# Tuning an antibody Fv against a PIN domain nuclease

The surface this Fv covers on its target, a PIN domain nuclease from Verrucomicrobiae, is a patch of hydrophobic helix side chains bordered by loops and charged residues. Nothing here is measured in a lab: the structures and the effect of every swap are computed predictions.

Target: MPFLLDTCAILFIAEGTTELSPETLRQIDAAPPGQVFVSAISLGELACLQDRGRITLTKHWRTWWDELLKFTGWICLPITDQVMAEAYSLPPPIHRDPADLSLIATARLERLTLVTTDRKILDYPHVATIS

Starting Fv: VH: QVQLVQSGAEVKKPGASVKVSCKASGYTFILYFFSWVRQAPGQGLEWMGVIYYRGNTEYAQKLQGRVTMTTDTSTSTAYMELRSLRSDDTAVYYCARHTLFPKEVWGQGTTVTVSS VL: DIQMTQSPSSLSASVGDRVTITCRASEDIYSDLSWYQQKPGKAPKLLIYAASNLYTGVPSRFSGSGSGTDFTLTISSLQPEDFATYYCQQYNSLSTFGQGTKLEIK

Numbering is sequential along each chain, not an antibody scheme. Binder residues are tagged VH or VL, and untagged residues belong to the target. Each mutant is built on, and compared with, the current lead.

## VL N92L

VL Asn92 only grazes Thr63. Bearing N92L, the binder is predicted to bind about as strongly, so the lead stands. The leucine finds no lasting contact, suggesting this position is peripheral.

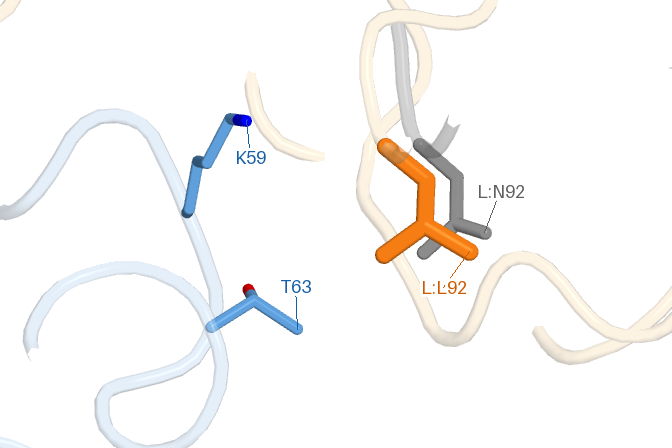
VL N92L near Lys59 and Thr63, with the old side chain gray, the new one orange and target residues blue. The close-ups each come from a single predicted structure, whose polar contacts are dashed; the text follows the consensus of the predictions, so the two can differ.

## VH L31D, VH Y52D and VL Y30Q

VH Leu31 rests against Ile13, Ala14 and Thr72, VH Tyr52 against Phe71, and VL Tyr30 hydrogen-bonds to Arg62. This mutant is expected to lose affinity and is dropped. VH Asp31 keeps only Ala14, VH Asp52 still meets Phe71, and VL Gln30 loses Arg62. Carboxylates probably suit this greasy surface poorly, though no swap is isolated.

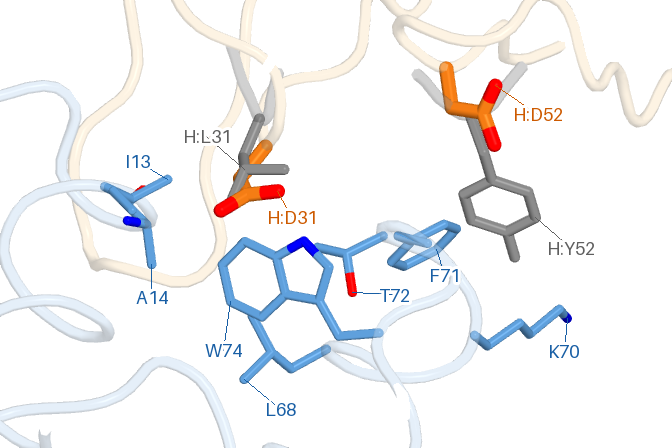
VH L31D and Y52D with Ile13, Ala14, Phe71 and Thr72.

## VH F33D, VL Y49K and VL N92E

VH Phe33 contacts Phe71, VL Tyr49 skims Thr56 through Thr58, and VL Asn92 grazes Thr63. Predicted affinity falls sharply, and the lead stays. The mutant cannot be placed reliably, so its contacts are unknown. Putting a charge beside Phe71 is one possible cause.

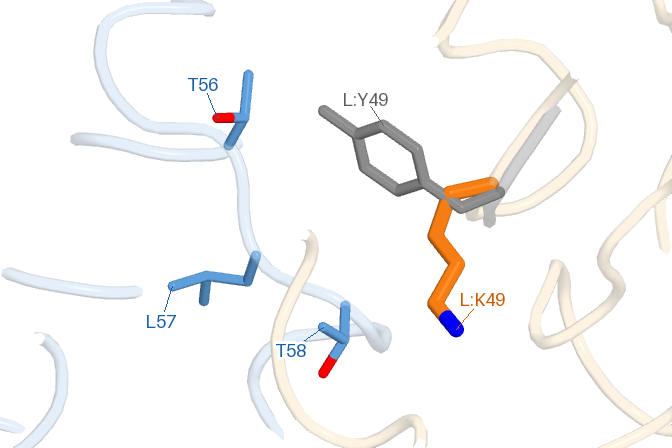
VL Y49K by Thr56, Leu57 and Thr58, with the mutant laid onto the earlier pose.

## VH F33L, Y52K and L100I

VH Phe33 and VH Tyr52 both touch Phe71. VH Leu100 nestles among Ala14, Trp64, Leu68 and Phe71, its backbone bonding to Thr58 and Trp64. These swaps make a far poorer predicted binder and are discarded. Again the binding geometry is uncertain, but disturbing three partners of Phe71 at once may be too much.

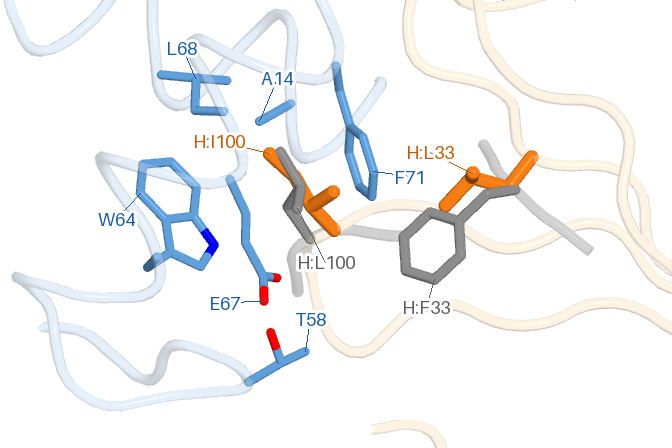
VH L100I and F33L with Ala14, Trp64, Leu68 and Phe71.

## VH Y53R

VH Tyr53 hydrogen-bonds to Asp29. Y53R appears beneficial to predicted binding and becomes the current lead. The arginine forms a salt bridge with Asp29 and reaches Phe71, while VH Tyr52 gains a hydrogen bond to Glu67. Pairing the acid with a positive charge likely explains the gain.

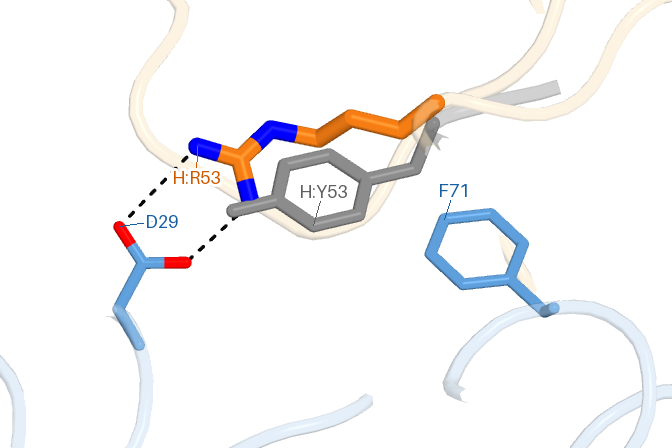
VH Y53R with Asp29 and Phe71.

## VH F101M

VH Phe101 lies against Ala14, Glu15, Leu57 and Trp64. Bearing F101M, the binder has essentially unchanged modelled strength, and phenylalanine stays. Methionine keeps all of these except Trp64, so a flexible hydrophobic chain seems able to replace the ring.

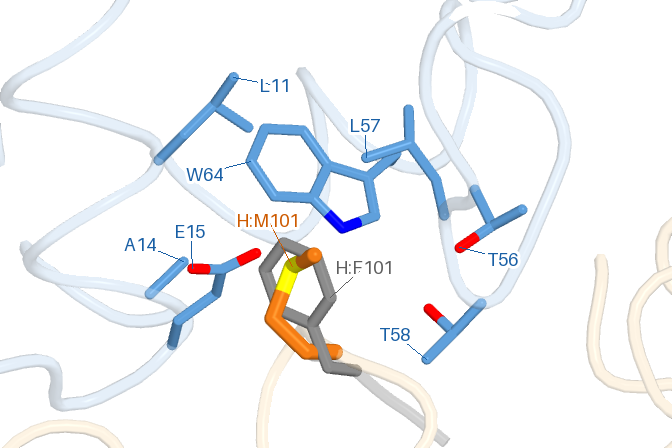
VH F101M with Ala14, Glu15, Leu57 and Trp64.

## VH Y52R

VH Tyr52 hydrogen-bonds to Glu67 and leans on Lys70 and Phe71. The Y52R mutant is predicted to lose affinity and is set aside. Arginine makes a salt bridge with Glu67 but also sits close to Lys70. In this setting, repulsion may outweigh the new pairing.

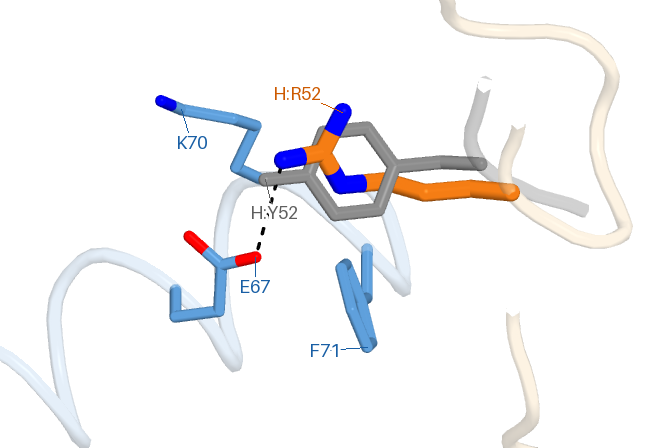
VH Y52R with Glu67, Lys70 and Phe71.

## VH R54F, VH F101Y and VL Y49L

VH Arg54 touches Phe71, Thr72 and Gly73, VH Phe101 occupies its pocket between Ala14 and Trp64, and VL Tyr49 contacts Thr56. For this mutant, computed affinity falls, leaving the lead in place. VH Phe54 trades Phe71 for Pro33, VL Leu49 shifts to Thr58, and VH Tyr101 retains only Glu15. The pocket may not accommodate a hydroxyl, though any of the swaps could contribute.

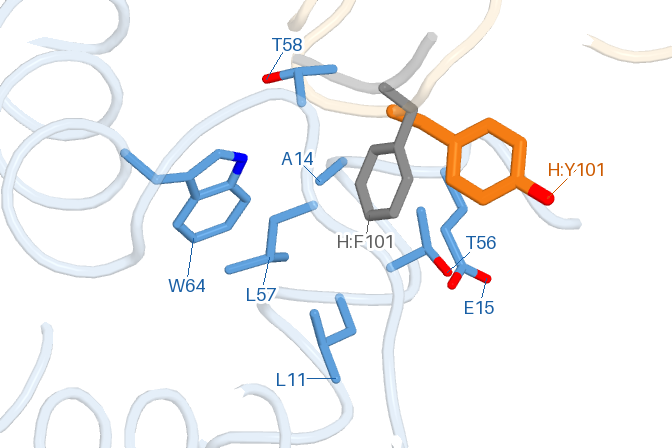
VH F101Y with Ala14, Glu15, Leu57 and Trp64.

## VH Y52R, VH F101E and VL S31T

VH Tyr52 sits by Glu67, Lys70 and Phe71, VH Phe101 fills its pocket, and VL Ser31 brushes His60. Relative to the current lead, this is a much poorer predicted binder and is not kept. VH Arg52 again approaches Lys70, VL Thr31 changes little, and VH Glu101 hardly engages anything. An acid in a hydrophobic pocket beside Glu15 plausibly compounds the cost of Y52R.

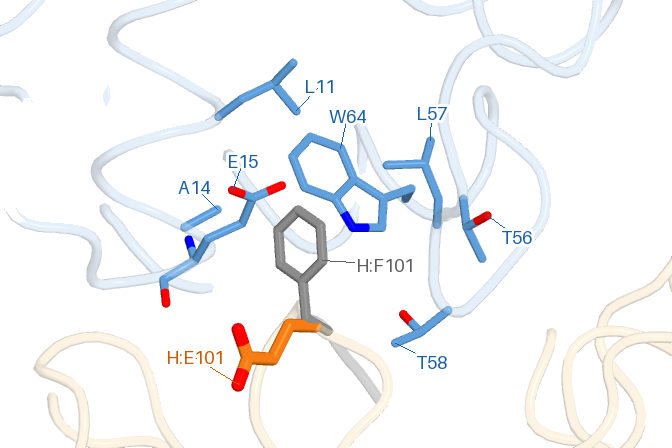
VH F101E with Ala14, Glu15, Leu57 and Trp64.

## VL D32V

VL Asp32 contacts Lys59 and hydrogen-bonds to Thr63 and the His60 backbone. D32V appears detrimental in the prediction, so aspartate stays. Valine still touches Lys59 but makes neither bond, and some VH contacts with Glu67, Lys70 and Phe71 go too. This polar edge seems to prefer an acid.

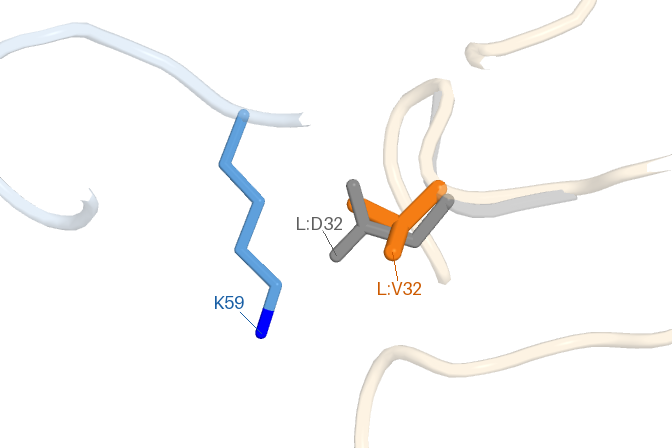
VL D32V by Lys59, with the old binder laid onto the new pose.

## VH L100G

VH Leu100 now touches Ala14, Trp64, Glu67 and Leu68. Bearing L100G, the binder is expected to bind less strongly, and the swap is dropped. Glycine keeps the backbone bonds to Thr58 and Trp64 but loses all side-chain packing, which suggests this site needs filling.

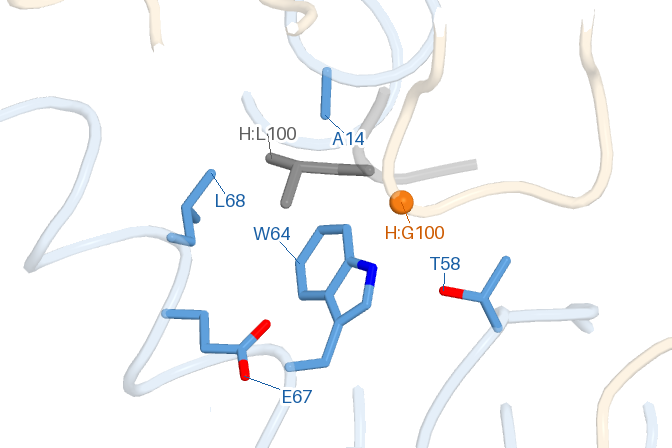
VH L100G with Ala14, Thr58, Trp64 and Leu68.

## VH Y52R, N56S and L100Y

VH Tyr52 bonds to Glu67, VH Asn56 to the Lys70 backbone, and VH Leu100 sits against Ala14, Trp64 and Leu68. This mutant is predicted to gain affinity and becomes the current lead. VH Tyr100 keeps that packing and adds a backbone hydrogen bond with Ala14, while losing the one to Thr58. VH Arg52 and VH Ser56 both settle against Phe71, and the arginine no longer crowds Lys70. That may be why Y52R, costly alone, is tolerated here, but the credit cannot be divided.

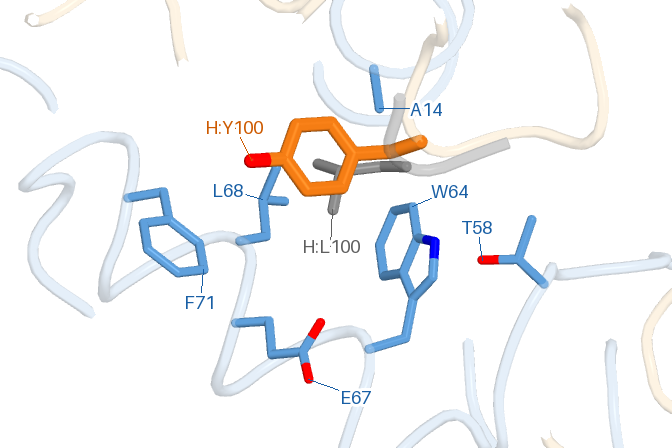
VH L100Y with Ala14, Trp64, Leu68 and Phe71.

## VH F101M alongside VH Tyr100

VH Phe101 now reaches Leu11, Ala14, Glu15, Ile55, Leu57 and Trp64. For F101M, predicted affinity stays about level, and the lead is unchanged. Methionine gives up Ile55 and Trp64 but holds the rest, again apparently enough.

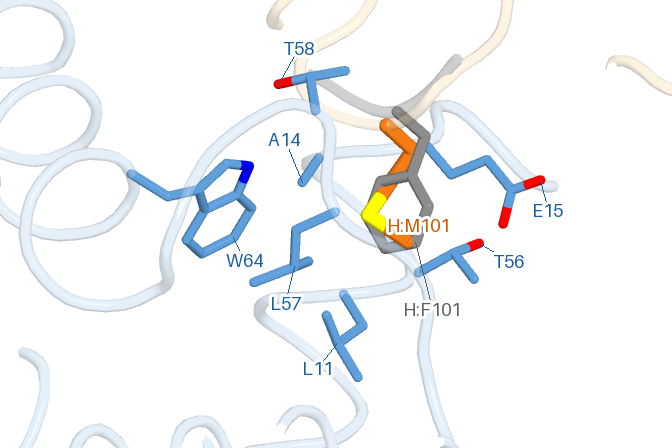
VH F101M with Leu11, Ala14, Leu57 and Trp64.

## VH F29L, VL Y91H and VL N92S

VH Phe29 touches Gly16 and Leu25, VL Tyr91 hydrogen-bonds to Thr58 and Lys59, and VL Asn92 brushes Lys59. The swaps give a roughly equivalent predicted binder and are not adopted. VH Leu29 loses Leu25, VL His91 loses Thr58, and VL Ser92 stays marginal. Salt bridges from VH Arg54 to Asp29 and from VH Glu58 to Lys70 appear and may compensate.

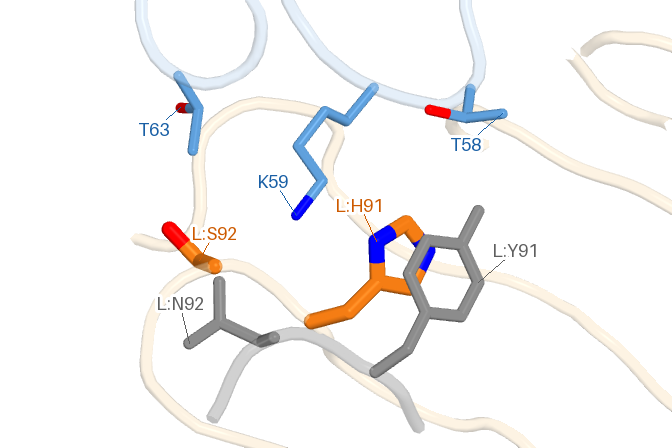
VL Y91H and N92S with Thr58, Lys59 and Thr63.

## VH R52L, Y100D and F101H

VH Arg52 touches Phe71, while VH Tyr100 and VH Phe101 cover the patch around Ala14 and Trp64. The combination appears severely detrimental to modelled binding and is discarded. No dependable complex emerges to inspect, but making both central residues polar is a likely cause.

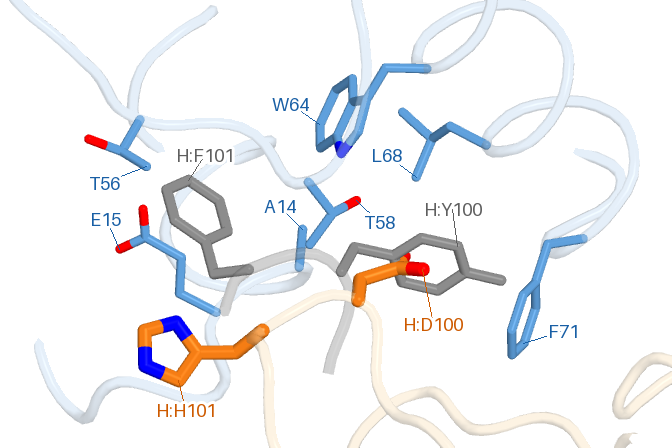
VH F101H and Y100D with Ala14, Glu15, Trp64 and Leu68.

## VH Y100V, VH F101L and VL A50N

VH Tyr100 and VH Phe101 span the patch from Leu11 to Leu68, and VL Ala50 skims Leu57 and Thr58. Bearing these swaps, the binder is predicted to bind far less strongly, so the lead holds. VH Val100 loses Leu68 and the Ala14 backbone bond, VH Leu101 keeps only Ala14 and Glu15, and VL Asn50 meets Thr58. Being hydrophobic seems insufficient, as these shorter, branched chains may lack reach.

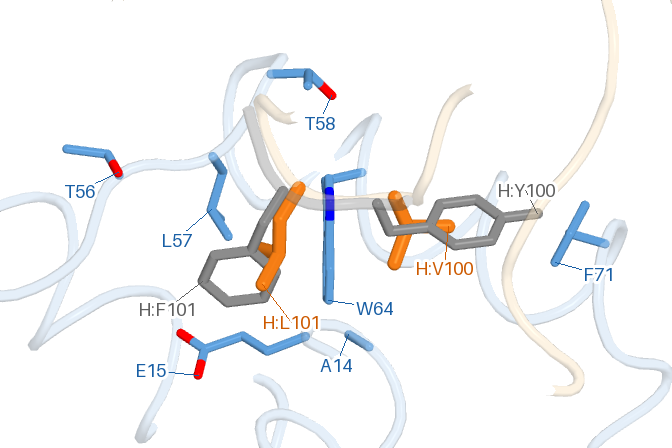
VH F101L and Y100V with Ala14, Glu15, Leu57 and Trp64.

## VH L31I, VH F101M and VL D32E

VH Leu31 touches Ile13, Thr72 and Trp74, VH Phe101 sits in its pocket, and VL Asp32 contacts Lys59. This mutant is expected to gain affinity and becomes the current lead. VH Ile31 keeps Ile13 and Trp74, VH Met101 adds a backbone bond with Ala14, and the longer VL Glu32 forms a salt bridge with Lys59. Since F101M alone is neutral, that bridge is a plausible contributor, though D32E is never tested separately.

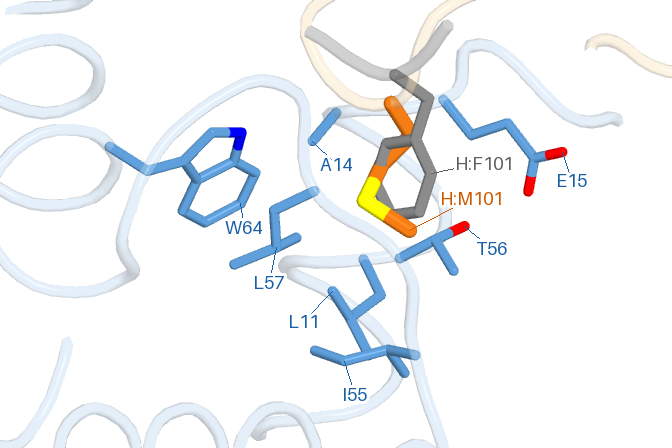
VH F101M with Leu11, Ala14, Leu57 and Trp64.

## The resulting Fv

The best design carries VH L31I, Y52R, Y53R, N56S, L100Y and F101M plus VL D32E. It is predicted to bind far better than the start, with a confidently modelled interface.

Final Fv: VH: QVQLVQSGAEVKKPGASVKVSCKASGYTFIIYFFSWVRQAPGQGLEWMGVIRRRGSTEYAQKLQGRVTMTTDTSTSTAYMELRSLRSDDTAVYYCARHTYMPKEVWGQGTTVTVSS VL: DIQMTQSPSSLSASVGDRVTITCRASEDIYSELSWYQQKPGKAPKLLIYAASNLYTGVPSRFSGSGSGTDFTLTISSLQPEDFATYYCQQYNSLSTFGQGTKLEIK

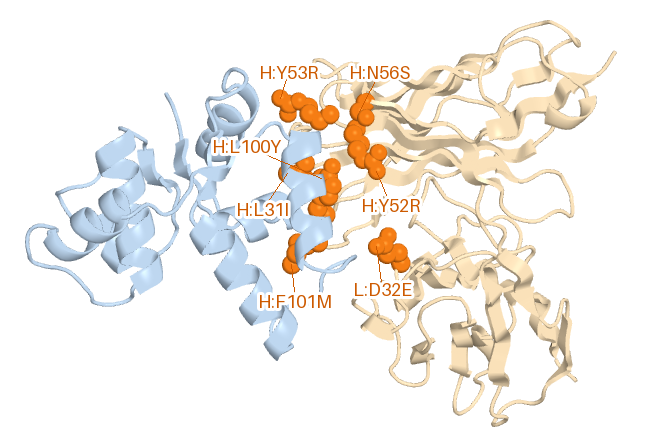
The whole complex, with the target pale blue, the binder pale orange and side chains that differ from the start as orange spheres.

## What this target wants

The predictions favor large hydrophobic side chains at the center: tyrosine at VH 100 against Trp64, Leu68 and Phe71, and methionine or phenylalanine at VH 101 against Leu11, Ala14 and Leu57. An aliphatic residue at VH 31 covers Ile13 and Trp74.

At the rim they favor complementary charges: arginine at VH 53 for Asp29, the only gain traced to a single swap, an acid at VL 32 for Lys59, and the original VH Lys103 for Glu15. VH 52 lies against Phe71, where arginine seems acceptable only when clear of Lys70.

They argue against glycine at VH 100 and valine at VL 32. With less certainty, because those swaps come in groups, they also disfavor polar or shorter branched residues at VH 100 and 101, acids on the hydrophobic patch, and replacing VH Phe33.